Reshaping an antibody Fv against a pentapeptide repeat protein

The surface this antibody Fv covers is made almost entirely of loops, where arginines and aspartates lie among small residues and a few leucines. It belongs to a pentapeptide repeat-containing protein from a Gammaproteobacteria bacterium, and the sequence may represent just one domain. All structures and binding effects described here are computed predictions, and none has been measured.

Target: MIVIYDKKGFNPLLTLEGDTLSGRDLRGAQLQEANLVQVDLSKADLSGADLSHADLRLANLRGARLDGCNLSHADLGGADLSQASLLQARLGGANLSDAQYEATALSAAILQQESTIALDALQKNPDGGKP

Starting Fv: VH: DVQLQESGPSLVKPSQTLSLTCSVTGDSITSNSWSWIRKFPGNRLEYMGYVSEFGKPFYNPSLKSRISITRDTSKNQYYLDLNSVTTEDTATYYCANGYSEYWGQGTLVTVSA VL: DIVLTQSPATLSVTPGNSVSLSCRASQSVNDFLHWYQQKSHESPRLLIKYASELVSGIPSRFSGSGSGTDFTLSINSVETEDFGMYFCQQLQGMPYTFGGGTKLEIK

Structure prediction before any mutation:
Amino acid sequence: MIVIYDKKGFNPLLTLEGDTLSGRDLRGAQLQEANLVQVDLSKADLSGADLSHADLRLANLRGARLDGCNLSHADLGGADLSQASLLQARLGGANLSDAQYEATALSAAILQQESTIALDALQKNPDGGKP
Amino acid sequence: DVQLQESGPSLVKPSQTLSLTCSVTGDSITSNSWSWIRKFPGNRLEYMGYVSEFGKPFYNPSLKSRISITRDTSKNQYYLDLNSVTTEDTATYYCANGYSEYWGQGTLVTVSA
Amino acid sequence: DIVLTQSPATLSVTPGNSVSLSCRASQSVNDFLHWYQQKSHESPRLLIKYASELVSGIPSRFSGSGSGTDFTLSINSVETEDFGMYFCQQLQGMPYTFGGGTKLEIK
């Protein structure tokens, strides 16, 4: 059994059967403010989930499906988003410092002016966009 | 053992709403996601949409505002409503779970004046 | 929408021979690709999930391979009950589109 708490640690947000979130169907999950630090979410389907303000630092999101999800103000510092899909994901105000991702996946997301994502992506791909 | 069974009318007139029910046994409606898929004459399959384990619906953009997928946890059923049908909506309609691991038997719906 | 192109459209085979069916995606679907068999007047039956994982209860003569955009369903030593339609489906992103199918028929 897995319980996902908010980042303050007081409130359970989601309780799931099993012992891993890898490959899990989490489409449309309400995970605002979730504590997901260092969690294995590889190949999980988070399409349409609300992860706004979540703490995803150092999370494993390799191959995860994040299409249409809300990552506004999420902390993805050091997270691994290699091979992740971010089509129409909202990333306004999200932190992607030291995260791994493909430039093409980021370009499919919805970016906003104050997002560290847009600044980091432009600065980290000076030679024509190769990850 | 999960079983899904479609039910509803086999004939619908153009411009009306096509309404189908999927009855689920062997699993709780809240323990999975649930989808509708249709097969047109000529063997073309179209994914219509799903309702997630958390109750949130997601639809094929080609069906936009015509489609609604809902569920009733007390009856362990979920539903398809397709508005403003035309003869082009004539198809066999399937309910299915999760990522389409289990399918219902299918129900042919003909749209005809 | 992600387009899945299945080839050939029809494949004629003598029972006992082996065949391969192709599914190609218009963009990467990683390994989020399922294979289905559908016989006349039946519902689709899942054979292979996530490109290569054989579903419990499906005969071991079926196998799947590939990732990204290029996928293959293989049937070693085709049996008479294997004739019918075969579809691929991508599950990378909505809408979860299907290929046009390959008809496997007796030669």

Numbering runs sequentially along each chain rather than following an antibody scheme. Binder residues carry the prefix VH or VL, and residues without a prefix are the target's. At the outset, VH surrounds R27 and reaches D25, D45 and a nonpolar patch of L14, L26 and A29. VL meets K43, R65 and Q83, and also hydrogen-bonds to R27. Each design is built on the best so far, the incumbent, and compared with it. The starting Fv is the first incumbent.

The first design combines VH Y50F, VH S52V, VL F32Y and VL L91F. VH Y50 rests against R27, VH S52 hydrogen-bonds to that arginine's backbone, VL F32 lies against K43 and R65, and the backbone of VL L91 bonds to R65. The design is inferior by the score. VH F50 and VL F91 keep the old contacts and VL Y32 trades K43 for S85, but VH V52 cannot make the serine's bond, and VH S33 loses its own bond to R27. A looser hold on R27 may outweigh new links to E17 and R24, though no single swap can be blamed.

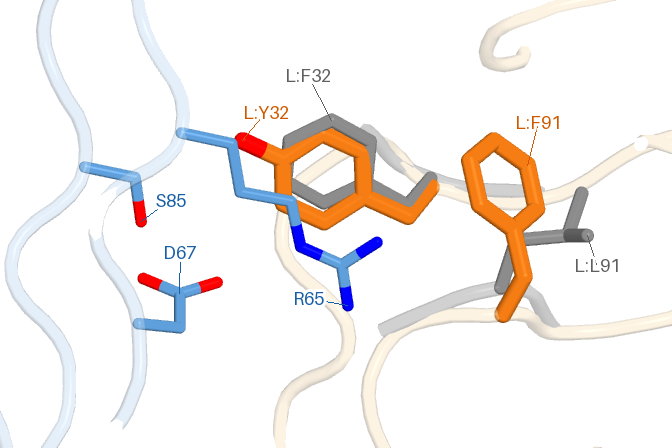
VL F32Y and VL L91F near R65, D67 and S85, the old binder overlaid on the new pose, with old side chains gray, new ones orange and target residues blue. Each close-up shows one of several predicted models, with close polar atoms joined by dashes; only those that persist from model to model count as bonds in the text.

Next come VH S33G, VH F58I, VH Y99E and VL L91Q. VH S33 hydrogen-bonds to D25 and R27, VH F58 covers G28 and G48, and VL L91 has its backbone bond to R65. VH Y99 lies across D25, R27 and D45, hydrogen-bonding to D45. By the score, this set is inferior too. VH I58 shifts to R27 and VL Q91 keeps the backbone bond, while VH G33 and VH E99 have no lasting contact. Removing a hydroxyl and putting a negative charge near two aspartates are both plausible costs.

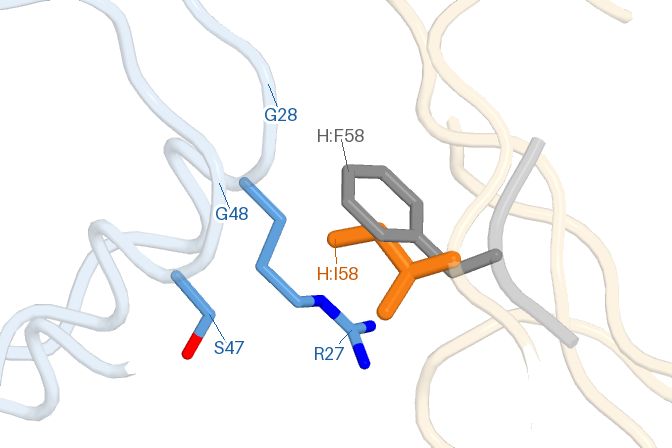
VH F58I with R27, G28, S47 and G48.

VL Q92F replaces a CDR-L3 glutamine that only grazes R65, D67 and S85. The score is essentially level, and the starting Fv stays. The new ring settles against S85, but a small polar residue probably offers it little to bury.

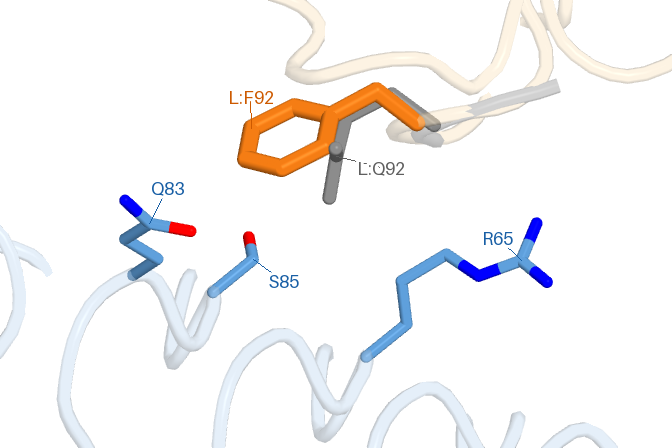
VL Q92F with R65, Q83 and S85.

Another design joins VH Y99W to VL D31S, VL F32M and VL Q92K. These replace the tyrosine bonded to D45, a salt bridge to K43, the ring against K43 and R65, and the glutamine near R65. The result is far inferior by the score, and the complex cannot be modelled reliably. Removing an acid and adding a lysine beside basic target residues may contribute, as may losing the tyrosine hydroxyl.

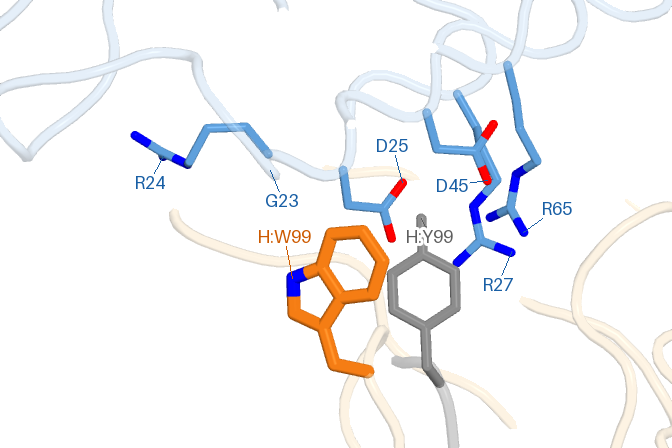
VH Y99W with D25, R27, D45 and R65.

VH S33V, VH Y50S, VH S52A and VH Y99H together alter four residues that touch R27, including those bonded to D25 and D45. The score marks the design as far inferior, with no dependable binding geometry. Much of the hydrogen bonding and aromatic surface around R27 is probably lost at once.

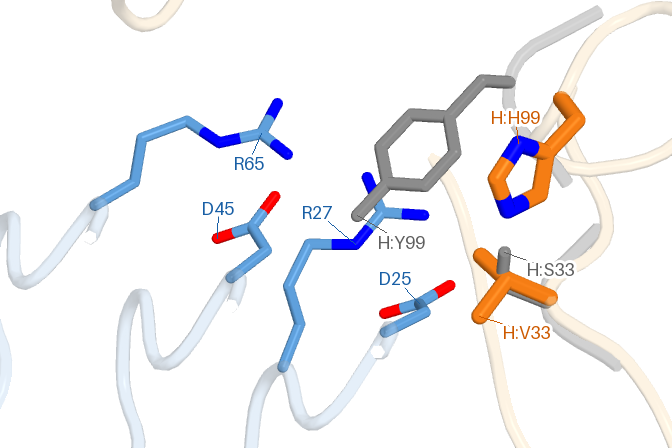
VH Y99H and VH S33V near D25, R27 and D45, with the variant overlaid on the earlier pose.

VH Y50V exchanges the CDR-H2 ring resting against R27 for a short, branched side chain. This design is superior by the score and becomes the incumbent. The valine still touches R27, VH S52 and VH F58 now press against it too, and VH K56 meets G28 as VH F58 leaves it. The smaller residue may let its neighbours settle around the arginine in this setting.

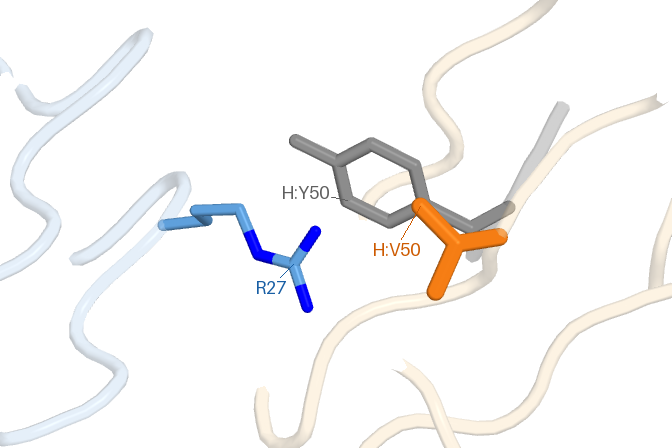
VH Y50V beside R27.

With VH V50 in place, VL F32Y adds a hydroxyl to the ring lying against K43 and R65. The score shows no real difference, so the swap is not kept. The tyrosine stays against R65 and bonds to the backbone of G63 but leaves K43, and the gain and loss may cancel.

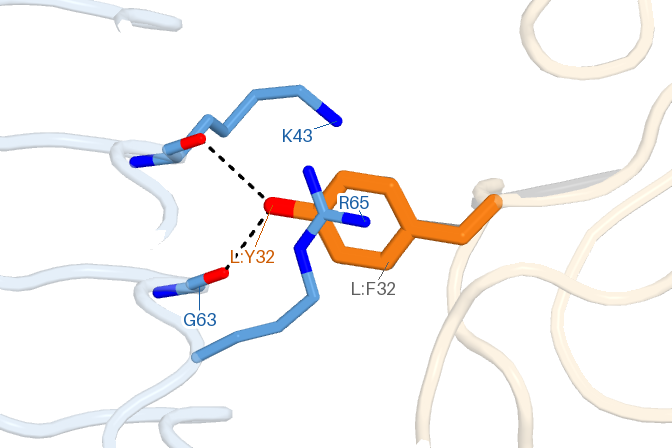
VL F32Y with K43, G63 and R65.

VH Y99K puts a lysine in CDR-H3, where the tyrosine covers D25 and R27 and bonds to D45. It proves far inferior by the score, and the placement of the Fv becomes uncertain. A positive charge could suit the aspartates, but R27 is also close, and a flexible chain is probably a poor substitute for a flat ring.

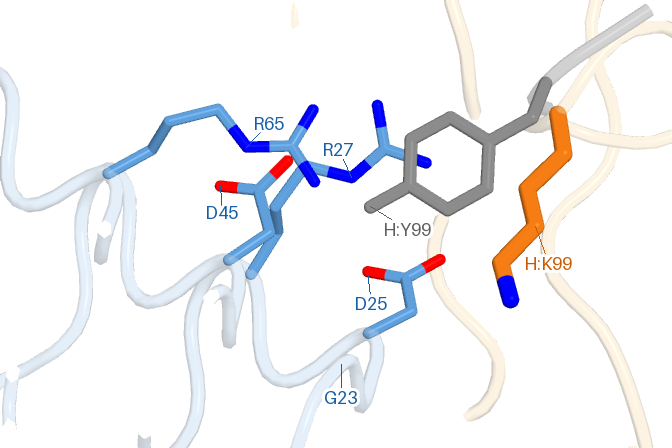
VH Y99K near D25, R27, D45 and R65, overlaid on the earlier pose.

In the incumbent, VH F58 spans R27, S47 and G48, and VH F58T makes it small and polar. By the score the design is far inferior, and no trustworthy pose emerges. Threonine may be too short to cover this shallow surface or to support neighbouring binder residues.

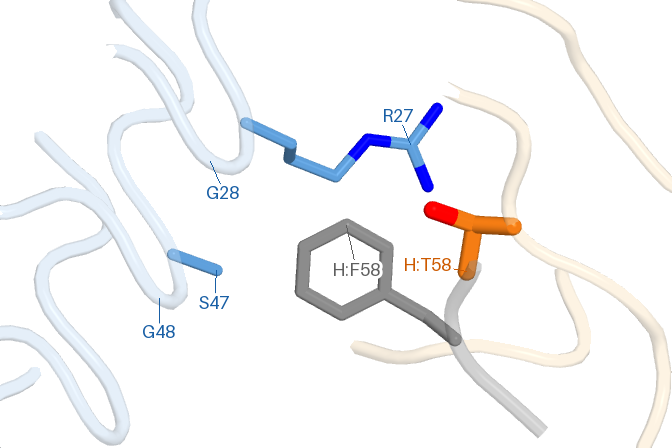
VH F58T with R27, G28, S47 and G48.

VL G93S gives a side chain to a glycine that just brushes D67. The design roughly ties with the incumbent, which stays. The serine hydrogen-bonds to D67, but such a bond may do little more than replace one to water.

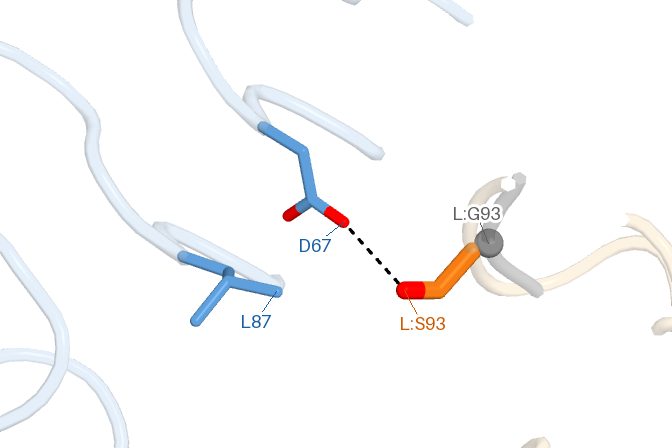
VL G93S with D67 and L87.

VH Y99R offers an arginine in place of the ring that lies over D25 and R27 and bonds to D45. The score finds it far inferior, and the model gives no reliable arrangement. As with lysine, attraction to the aspartates apparently cannot make up for the tyrosine's fit.

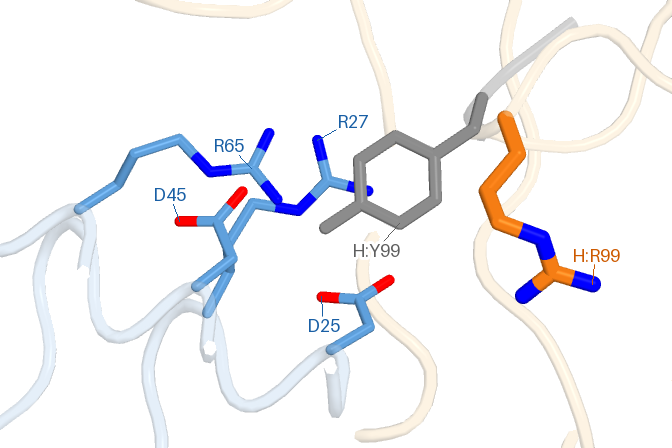
VH Y99R near D25, R27, D45 and R65, overlaid on the earlier pose.

The following design carries VH S33R, VH S52R, VH F54Y and VL L91F. Both serines bond to R27, VH S33 also to D25, VH F54 nestles against L14, L26 and A29, and VL L91 bonds to R65 through its backbone. This combination is far inferior by the score and has no well-defined pose. Two long cations crowding R27 are a likely cause, though the swaps cannot be judged separately.

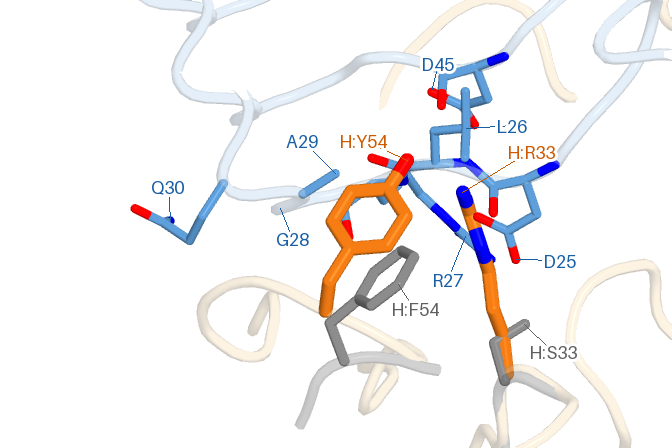
VH F54Y and VH S33R near D25, L26, R27 and A29, overlaid on the earlier pose.

VH V50R and VH Y99D, at positions touching R27, arrive with VL L91Y and VL Q92L, at positions next to R65. Again the design is far inferior by the score, with the complex left unresolved. It may suffer from like charges meeting, since it brings an arginine toward R27 and an aspartate toward D25 and D45.

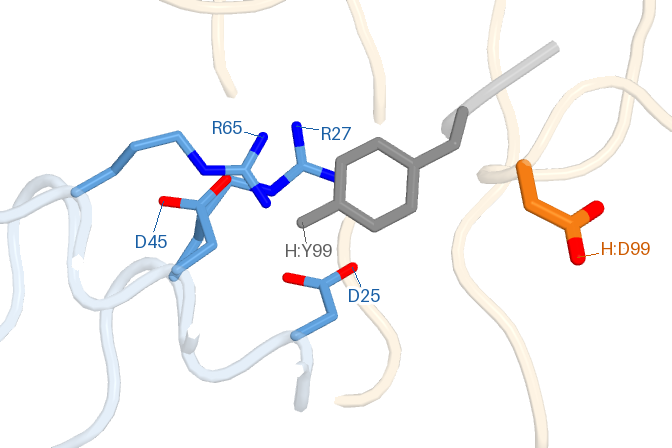
VH Y99D near D25, R27, D45 and R65, overlaid on the earlier pose.

VH Y99Q substitutes a neutral amide for the tyrosine that covers D25 and R27 and bonds to D45. Judged by the score, it is far inferior, and its pose is unreliable. Unsuitable charge therefore cannot be the whole story here. The site seems to need the tyrosine's combination of ring, reach and hydroxyl.

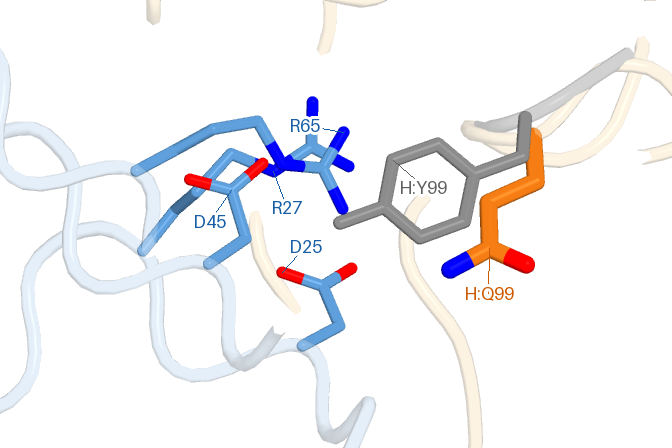
VH Y99Q near D25, R27, D45 and R65, overlaid on the earlier pose.

VH K56V shortens a CDR-H2 lysine that leans on G28. The design is superior by the score and takes over as incumbent, carrying VH V50 and VH V56. The valine touches the same glycine, so the contacts do not explain the gain. Less flexibility, or less positive charge near R27, might help.

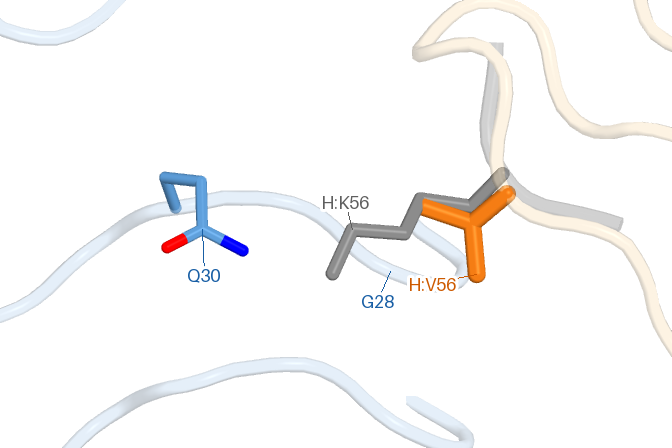
VH K56V with G28 and Q30.

VL L91N places a polar side chain on the residue whose backbone bonds to R65. It comes out inferior by the score and is set aside. The asparagine keeps that bond and adds a side-chain bond to R65, so the contacts alone would suggest the opposite. In these surroundings, the new bond may not repay the loss of leucine's nonpolar bulk.

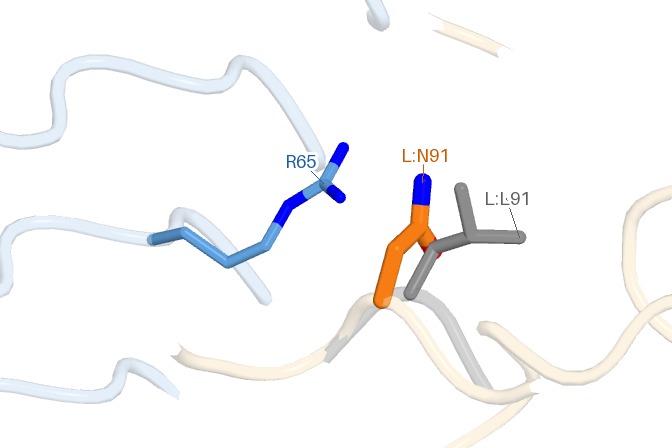
VL L91N beside R65.

A further design combines VH V50Y with VL L91N, VL Q92F and VL M94H. VH V50 touches R27, VL L91 has the backbone bond to R65, VL Q92 skims R65 and S85, and VL M94 has no persistent contact. By the score this design is superior, and it becomes the incumbent. VL H94 lies against D67 and bonds to it through both backbone and side chain, VL F92 covers R65, A84 and S85, and VL N91 adds its bond to R65. The restored VH Y50 meets R27, VH Y99 extends to D45 and R65, and VH F54 gains G28, while VH F58 leaves the target.

Earlier, VL L91N alone was inferior, VL Q92F alone was neutral, and valine was superior to tyrosine at VH 50. The histidine is a tempting explanation, but it is never tested alone, and the swaps may depend on one another.

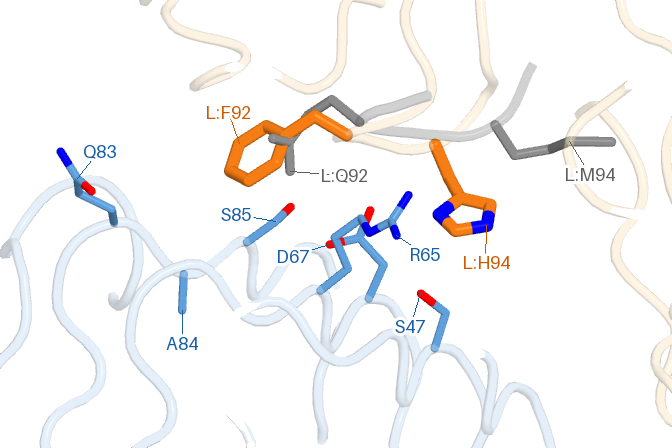
VL Q92F and VL M94H with R65, D67, A84 and S85.

This design is the best overall, far superior to the start by the score and with a confidently predicted interface. It differs from the start by VH K56V, VL L91N, VL Q92F and VL M94H.

Final Fv: VH: DVQLQESGPSLVKPSQTLSLTCSVTGDSITSNSWSWIRKFPGNRLEYMGYVSEFGVPFYNPSLKSRISITRDTSKNQYYLDLNSVTTEDTATYYCANGYSEYWGQGTLVTVSA VL: DIVLTQSPATLSVTPGNSVSLSCRASQSVNDFLHWYQQKSHESPRLLIKYASELVSGIPSRFSGSGSGTDFTLSINSVETEDFGMYFCQQNFGHPYTFGGGTKLEIK

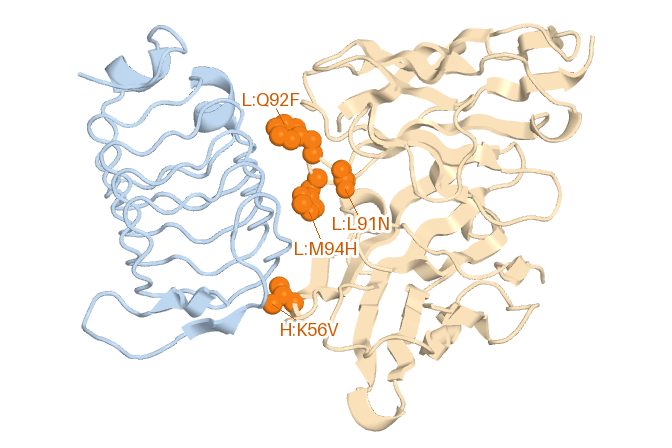
The whole final complex, with the target pale blue, the binder pale orange and side chains that differ from the start as orange spheres.

The predictions favor a binder that encloses R27 and extends across R65 to D67. The clearest preference is for tyrosine at VH 99, spanning D25, R27 and D45. Around it, the best models keep small hydrogen-bonding serines at VH 33 and VH 52, VL Y96 bonded to R27, and VH F54 on the leucine patch. VH 50 takes valine or tyrosine depending on context, and VH 56 prefers valine to lysine. Phenylalanine is the safer choice at VH 58, even though it ends without a target contact.

On the VL side, the favored arrangement keeps VL N30 at Q83, an acid at VL 31 for K43 and a ring at VL 32 against R65. It adds VL N91, VL F92 and VL H94 as a group. The predictions argue against replacing VH Y99, shrinking VH F58 to threonine or crowding R27 with positive charge. They also warn against trusting an extra hydrogen bond by itself, since none of the single swaps that add one improves predicted binding.